A helical minibinder against a DUF2867 protein

The starting design was a 71-residue minibinder that laid its first two helices across a DUF2867 domain-containing protein from Streptomyces alkaliterrae. All structures and binding effects described here were computed, and none was measured.

Target sequence: MDVFALDSPAPVDGSPERWARVVLEESAGFGGQFVWRVLLGLRLRWRKTPTHVAGWRIAARGDGWIELAARSPLLSGHLLVRAQGRELSLTTALHYRRRLGARIWSRLSATHRRAAPTLLRQAYEAERARGAAGRG

Starting design: QKLSFEELVDLGYIVLDEDEDDDLIDEAIEIVFSAAETGDEEEVYKKLKKFLKDIVTNNPKFAAFKDKLEQ

In silico complex, binder last:
């Protein structure tokens, strides 16, 4: 399980689903989804739908959080996005089915760990620039 | 006859899972990251196909996959 978190200098206003879309669809964009699909084989929907965020199925919701799920031949993946108070965080939990999945992720995680704080900060800054007063 | 992008990727998992050489995993990662910057799925397809052809051509245990990659 890997955790990537940003402590925001200002309140993180808005629904966790909205923040998940800003982080995963807008900030991470096509390149991020492409890496998940190709390197980890995750079966992600390409089309935007109300039941999926960046192709990940919405598995559960709670106060200040949303859980996303996807599967591949190599592993099962879960993303937990928390947006509450001053916290915006992305938690990645992988359950390996094959050793190759762990071998690939062990190599990706170092690069992803360096990039994840920037991804979350870019999403936060983009949403602030929109003047998201009360949009949630 | 031509493998779809998803079929090519799935074949890659079979080949890499049978090979214990982690340098090949690093090379596959580099191909995907470099091509993902362009956003060109066709470029990724071509590079991955060539990468896998080179592996299966040089390794007799994957000889059965050679025809699939000659499309």
């Amino acid at each position: 399980m890997d955790v990537f978190a940003l402590d925001s200098p200002a309140p993180v206003d808005g629904s966790p689903e909205r923040w998940a879309r800003v982080v995963l669809e807008e900030s991470a964009g096509f390149g991020g989804q492409f890496v998940w699909r190709v390197l980890l084989g995750l079966r992600l929907r390409w089309r935007k739908t109300p039941t999926h965020v960046a192709g990940w199925r919405i598995a559960a919701r709670g106060d200040g959080w949303i859980e996303l799920a996807a599967r591949s031949p190599l592993l099962s993946g879960h993303l937990l996005v928390r947006a509450q108070g001053r916290e915006l965080s992305l938690t990645t939990a992988l359950h390996y089915r094959r050793r190759l999945g762990a071998r690939i992720w062990s190599r990706l995680s170092a690069t992803h760990r360096r990039a994840a704080p920037t991804l979350l900060r870019q999403a936060y800054e983009a949403e602030r620039a929109r003047g998201a007063a009360g949009r949630g | 006859q031509k493998l779809s992008f998803e079929e090519l990727v799935d074949l890659g998992y079979i080949v890499l899972d049978e090979d214990e050489d982690d340098d090949l995993i690093d090379e596959a990662i580099e191909i995907v990251f470099s091509a993902a910057e362009t956003g060109d799925e066709e470029e990724v397809y071509k590079k991955l196909k060539k990468f896998l052809k080179d592996i299966v051509t040089n390794n007799p245990k994957f000889a059965a996959f050679k025809d699939k990659l000659e499309q």

Binder F5, V9, V32, A36 and V44 covered target F34 and V38, while binder I25, I29 and F33 extended the nonpolar contact toward target L100, I104 and L108. At the rim, binder D17, D22 and D26 formed salt bridges with target arginines.

The first candidate, E6Q/D17E, was predicted to be strongly deleterious. Binder E6 had no steady contact, while D17 paired with target R98 and lay against L100. The candidate had no reliable pose, and the old contacts do not explain so large an effect from such conservative substitutions.

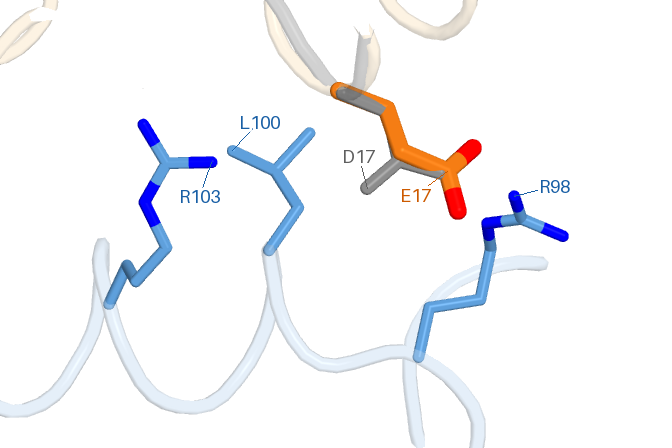
D17E overlaid on the earlier pose near target R98, L100 and R103, with the old side chain gray, the new one orange and target residues blue. Each close-up shows one of several predicted models, with close polar atoms joined by dashes; a bond that most other predictions lack is treated as absent in the text.

V32K/L48R also ranked far worse and could not be placed with confidence. Binder V32 had nestled among target F34, V38 and L39, and L48 had grazed V38. Positive charges probably suited neither this greasy patch nor its arginine-rich surroundings.

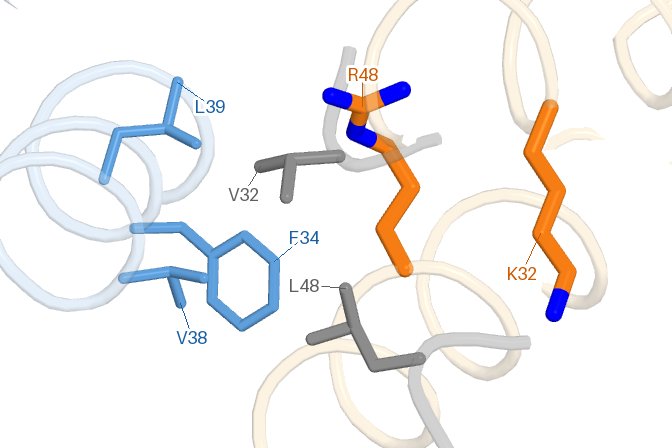
V32K/L48R overlaid on the earlier pose near target F34, V38 and L39.

I25Q/V32G was predicted to be very harmful, again leaving the pose uncertain. Binder I25 had rested against target L100, R103, I104 and R107. Making it polar while deleting the side chain of V32 plausibly stripped nonpolar surface from both target helices at once.

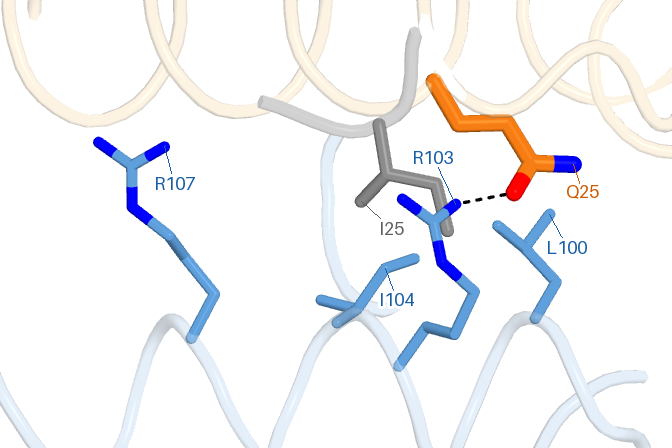
I25Q beside target L100, R103, I104 and R107.

E20L/A36L was expected to hurt badly, and no dependable pose emerged. Binder E20 had only brushed target R103, but A36 sat against target F34, where leucine may have been too bulky.

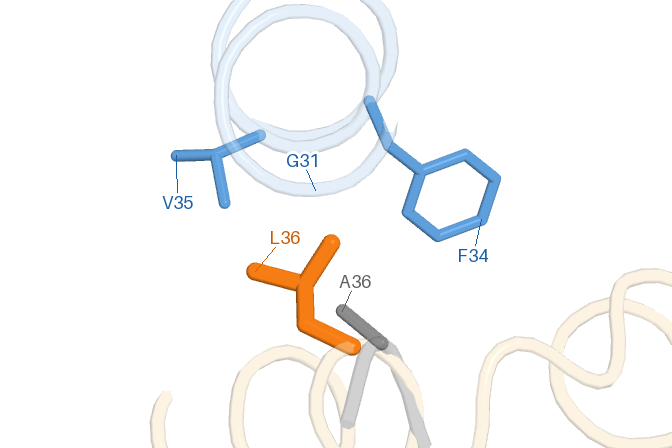
A36L overlaid on the earlier pose near target G31, F34 and V35.

Y13H/I25L/D40S was predicted to bind better and became the best design so far. Binder Y13 had hydrogen-bonded to the backbone of target V38 and G41; the shorter histidine bonded to that of V38 and L39 and stayed against L74 and L100. Binder L25 kept the isoleucine's neighbours, and position 40 remained out of contact. The histidine may have fitted this helix end better, though no substitution was tested alone.

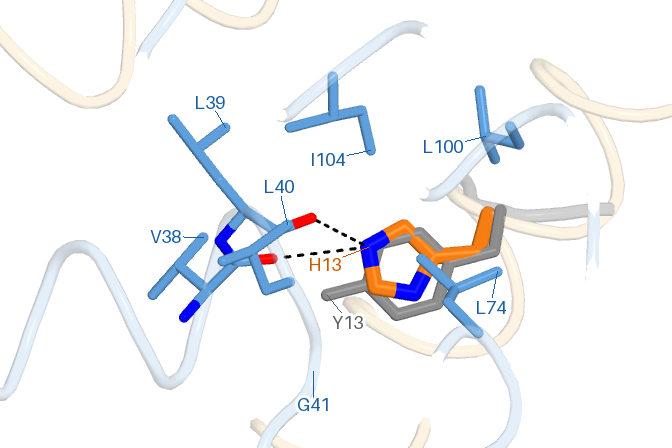
Y13H among target V38, L39, G41, L74 and L100.

L16Q/E20Q ranked far below this new design and lacked a trustworthy pose. Binder L16 had covered target L100, and E20 had by now paired with target R99. The amides gave up both nonpolar character and charge, and either loss could have mattered.

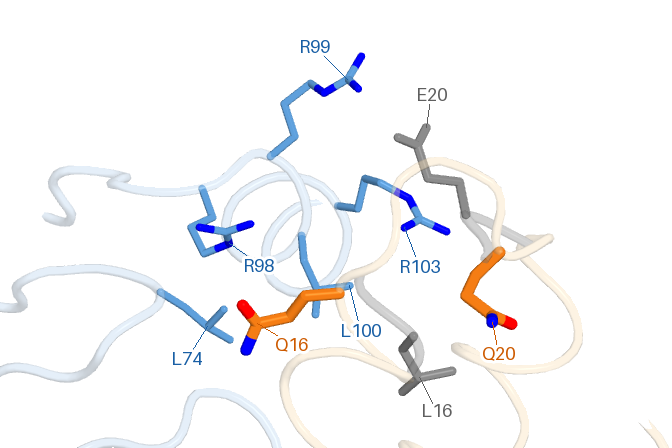
L16Q/E20Q overlaid on the earlier pose near target R99, L100 and R103.

E20K/I29L was predicted to bind much worse. Binder K20 lost the salt bridge to target R99 and merely skimmed R103, while L29 retained the isoleucine's contacts with target L39 and R107. A positive charge near arginines was the more visible fault, although leucine's different branching could have contributed.

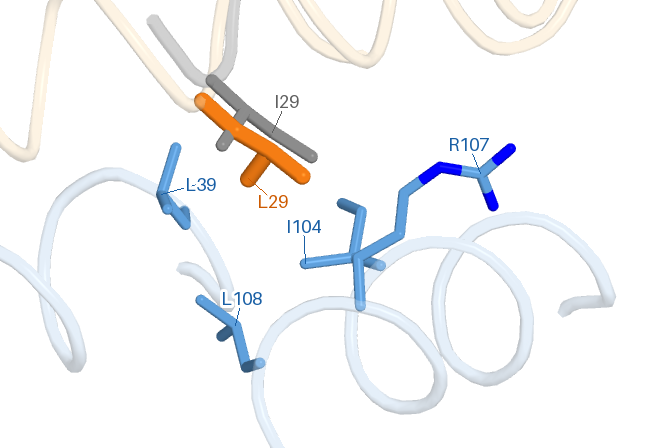
I29L beside target L39, I104, R107 and L108.

E6K/D26N was predicted to be neutral and was not kept. Binder position 6 went from grazing target W46 to lying against R43, despite the like charge. Binder N26 replaced the salt bridge to target R107 with a hydrogen bond, suggesting that an uncharged polar partner could suffice.

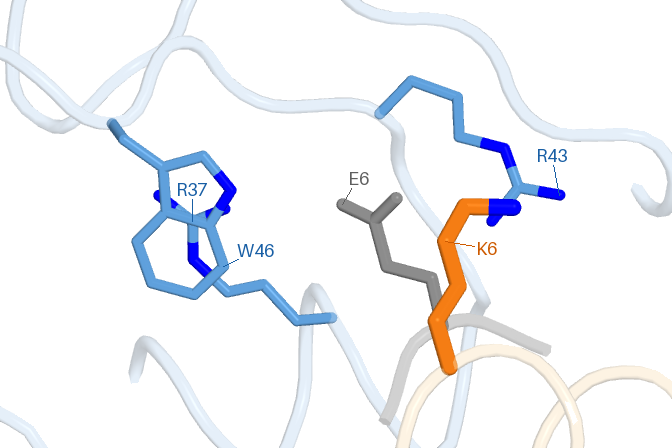
E6K near target R37, R43 and W46.

D26V/F33Y was predicted to be highly deleterious. Binder V26 could offer target R107 neither charge nor hydrogen bond and scarcely reached it, and L25 lost hold of that arginine too. Binder Y33 still met target V35, L108 and T111, but its hydroxyl may have been unwelcome in these largely nonpolar surroundings.

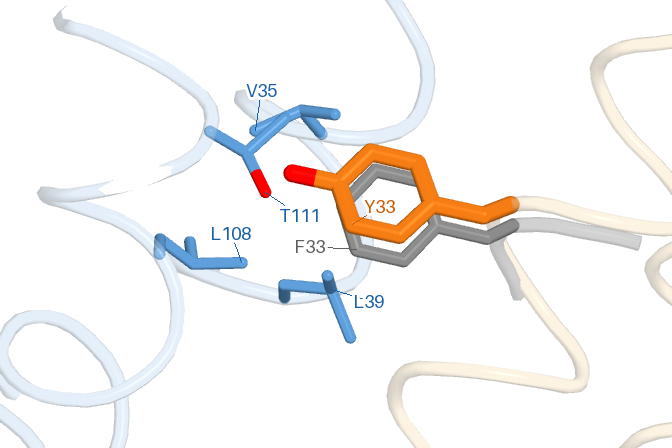
F33Y among target V35, L39, L108 and T111.

D10Q/E20Q ranked far worse, with no confidently modelled pose. Binder D10 had paired with target R43, and E20 with target R99. Neutralizing both probably reduced the attraction to this positively charged face.

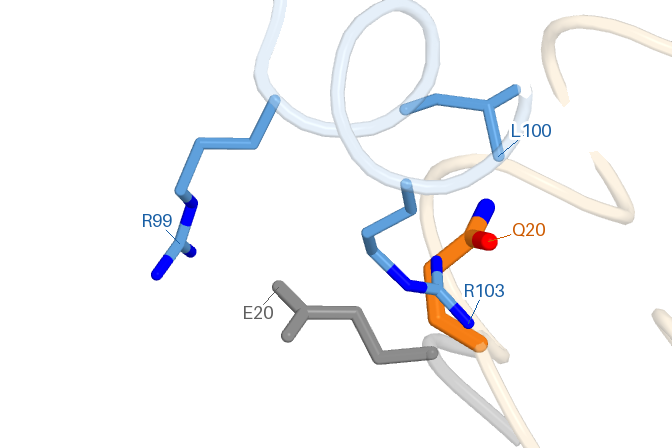
E20Q overlaid on the earlier pose near target R99, L100 and R103.

E6D/E20F was expected to hurt. Binder D6 and E41 gained salt bridges to target R37, but F20 gave up the one to target R99 for a glancing contact with R103. Binder L25 and A36 also slipped off target L100 and F34, respectively, so the new ion pairs apparently did not make up for the losses.

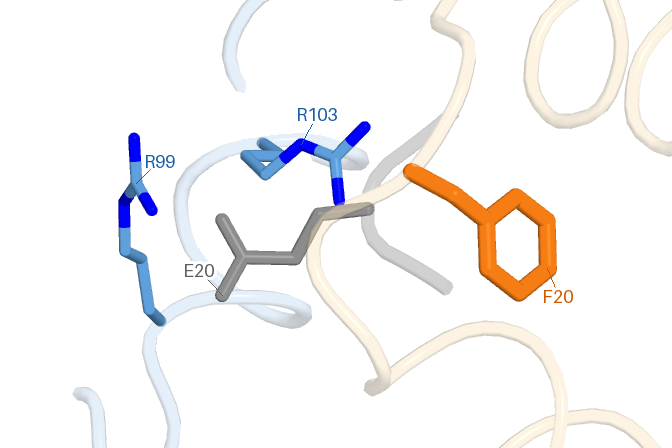
E20F near target R99 and R103.

D22T/L25F was predicted to be severely harmful. Binder T22 lost the aspartate's salt bridges to target R103 and R107, while F25 stayed on target L100, R103 and I104 but left R107. Binder F5 and I29 came away from target F34 and L39, respectively, as might happen if the larger ring propped the interface open.

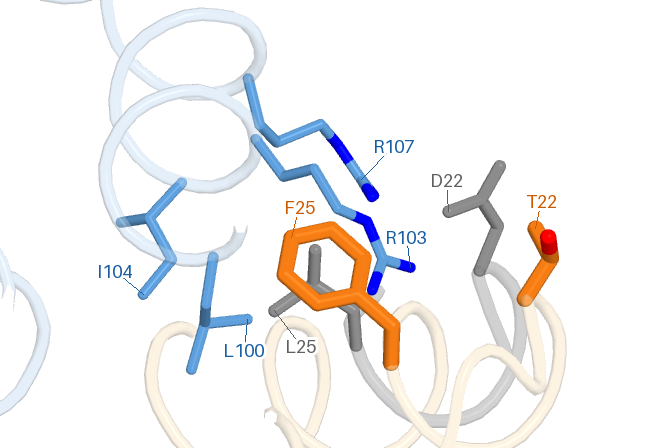
L25F/D22T beside target L100, R103, I104 and R107.

D21E/L25A ranked worse. Binder position 21 stayed peripheral, brushing target R107 instead of R103, whereas A25 lost all the leucine's steady contacts. Alanine was probably too short to reach target L100 and I104, and new polar contacts from binder D17 and D19 to target R103 did not rescue the candidate.

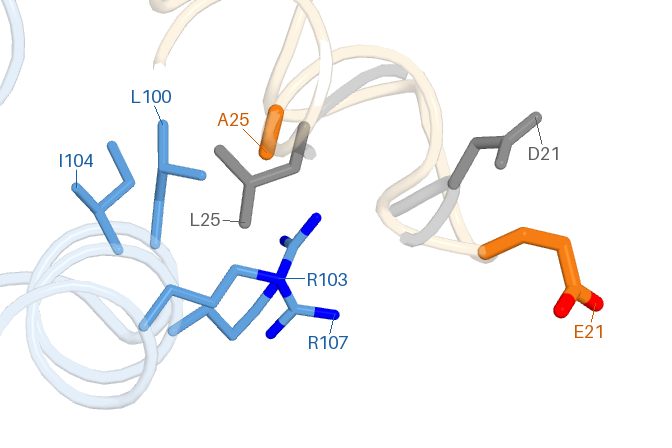
L25A/D21E near target L100, R103, I104 and R107.

E20N/F33L was predicted to be harmless, though no gain, and was set aside. Binder N20 exchanged the salt bridge with target R99 for a hydrogen bond to R103, and L33 moved from target V35, L108 and T111 onto L39. Neither that bridge nor the aromatic ring seemed indispensable.

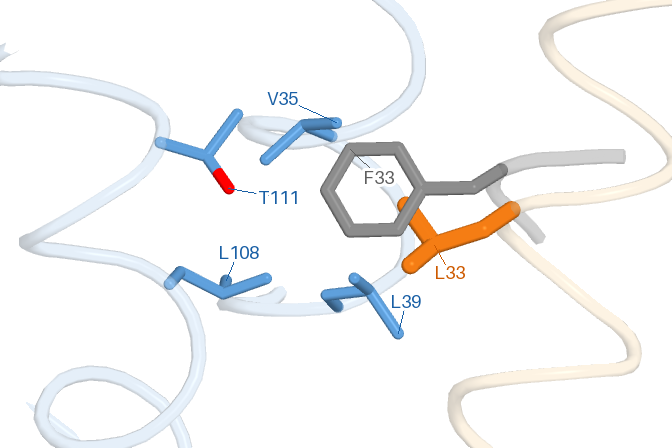
F33L near target V35, L39, L108 and T111.

D22G/E41I was predicted to be beneficial and became the best design so far. Binder E41 had lain against target W46; isoleucine touched both W46 and F34, and binder F5 and E6 also engaged W46. Binder G22 surrendered the salt bridges to target R103 and R107, and E20 lost its bridge to target R99. Better coverage of the aromatic rings may have outweighed these losses, although glycine could also have relaxed the loop.

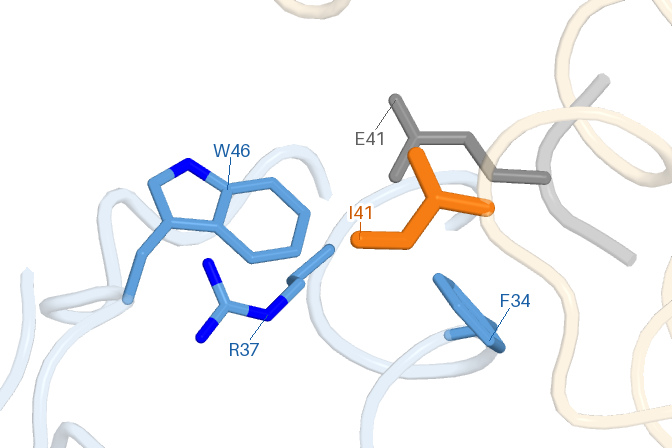
E41I beside target F34, R37 and W46.

V9T/D17E ranked about level with that design and was dropped. Binder T9, shaped much like valine, stayed on target V38. Binder E17 preserved the salt bridge to target R98 and added contact with L100, without evident benefit.

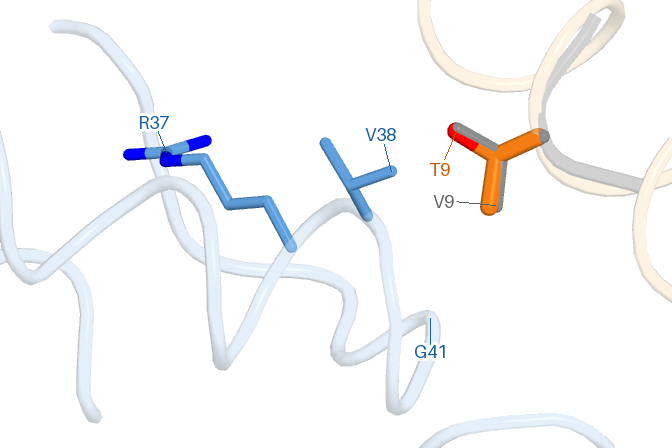
V9T near target R37, V38 and G41.

V9T/G12L was likewise predicted to be neutral and was not retained. Threonine again held its place on target V38, while binder L12 only just reached that residue, where glycine had made no steady contact. It seemed to add little buried surface.

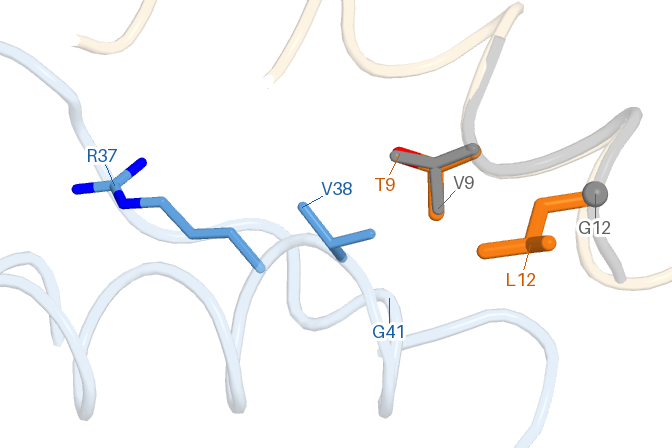
V9T/G12L near target R37, V38 and G41.

E6Q/G12L was expected to help and became the best design so far. Binder Q6 remained against target R43 but lost the glutamate's hydrogen bond to W46, and L12 again grazed target V38. Binder F33 gained contact with target T111 and I41 with target F30, while H13 left target L100. The substituted residues' own contacts do not explain the gain; replacing a glycine may have steadied the first helix, though G12L had brought no gain alongside V9T.

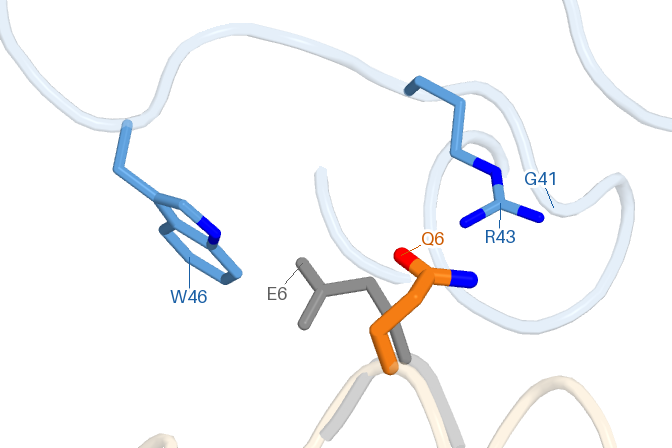
E6Q near target G41, R43 and W46.

D17E/E70A was predicted to bind about equally well and was not adopted. Binder E17 again kept its bridge to target R98 and touched L100, while position 70 stayed clear of the target. Both E6Q and D17E had now been tolerated in later backgrounds, so the first candidate's poor showing was no general verdict on either.

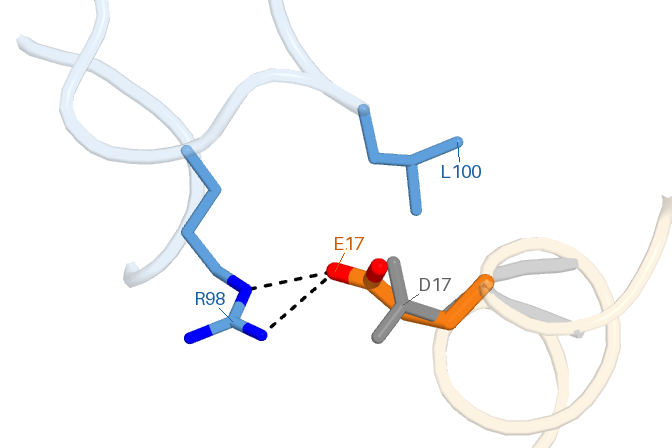
D17E beside target R98 and L100.

The best design overall carried E6Q/G12L/Y13H/D22G/I25L/D40S/E41I. It was predicted to bind far better than the start, with a confidently modelled interface.

Final design: QKLSFQELVDLLHIVLDEDEDGDLLDEAIEIVFSAAETGSIEEVYKKLKKFLKDIVTNNPKFAAFKDKLEQ

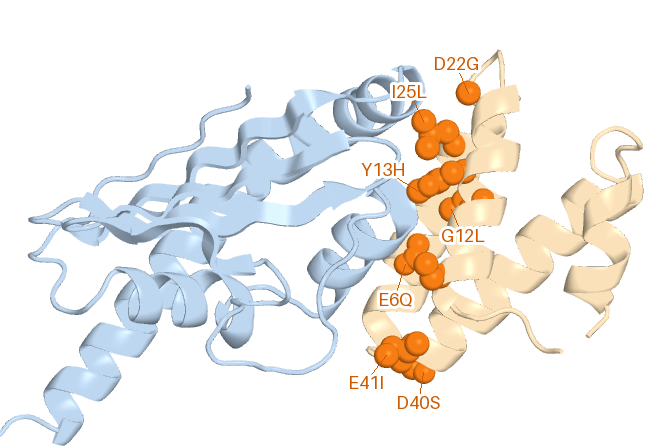
The final complex, with the target pale blue, the binder pale orange and side chains differing from the start shown as orange spheres.

On this target, the predictions favored a nonpolar centre with a polar, mostly acidic rim. Binder F5, V9, V32, A36, I41 and V44 covered the patch around target F34, V38 and W46, while L16, L25, I29 and F33 covered the stretch including target L39, L100, I104 and L108. Size appeared to matter: leucine or isoleucine suited binder position 25, valine position 32 and alanine position 36, while threonine was tolerated at 9 and leucine at 33. Histidine at 13 supplied hydrogen bonds to the target backbone.

At the rim, the favored design paired binder D10, D17 and D26 with target R43, R98 and R107, respectively. Glutamate could serve at 17 and asparagine at 26, and the salt bridges from positions 20 and 22 were dispensable. The predictions disfavored candidates that put charge or polarity at binder positions 16, 25 or 32, shrank 25 or 32, enlarged 25, 33 or 36, or placed lysine or nonpolar side chains at 20. Because substitutions always came in groups, these preferences remain inferences.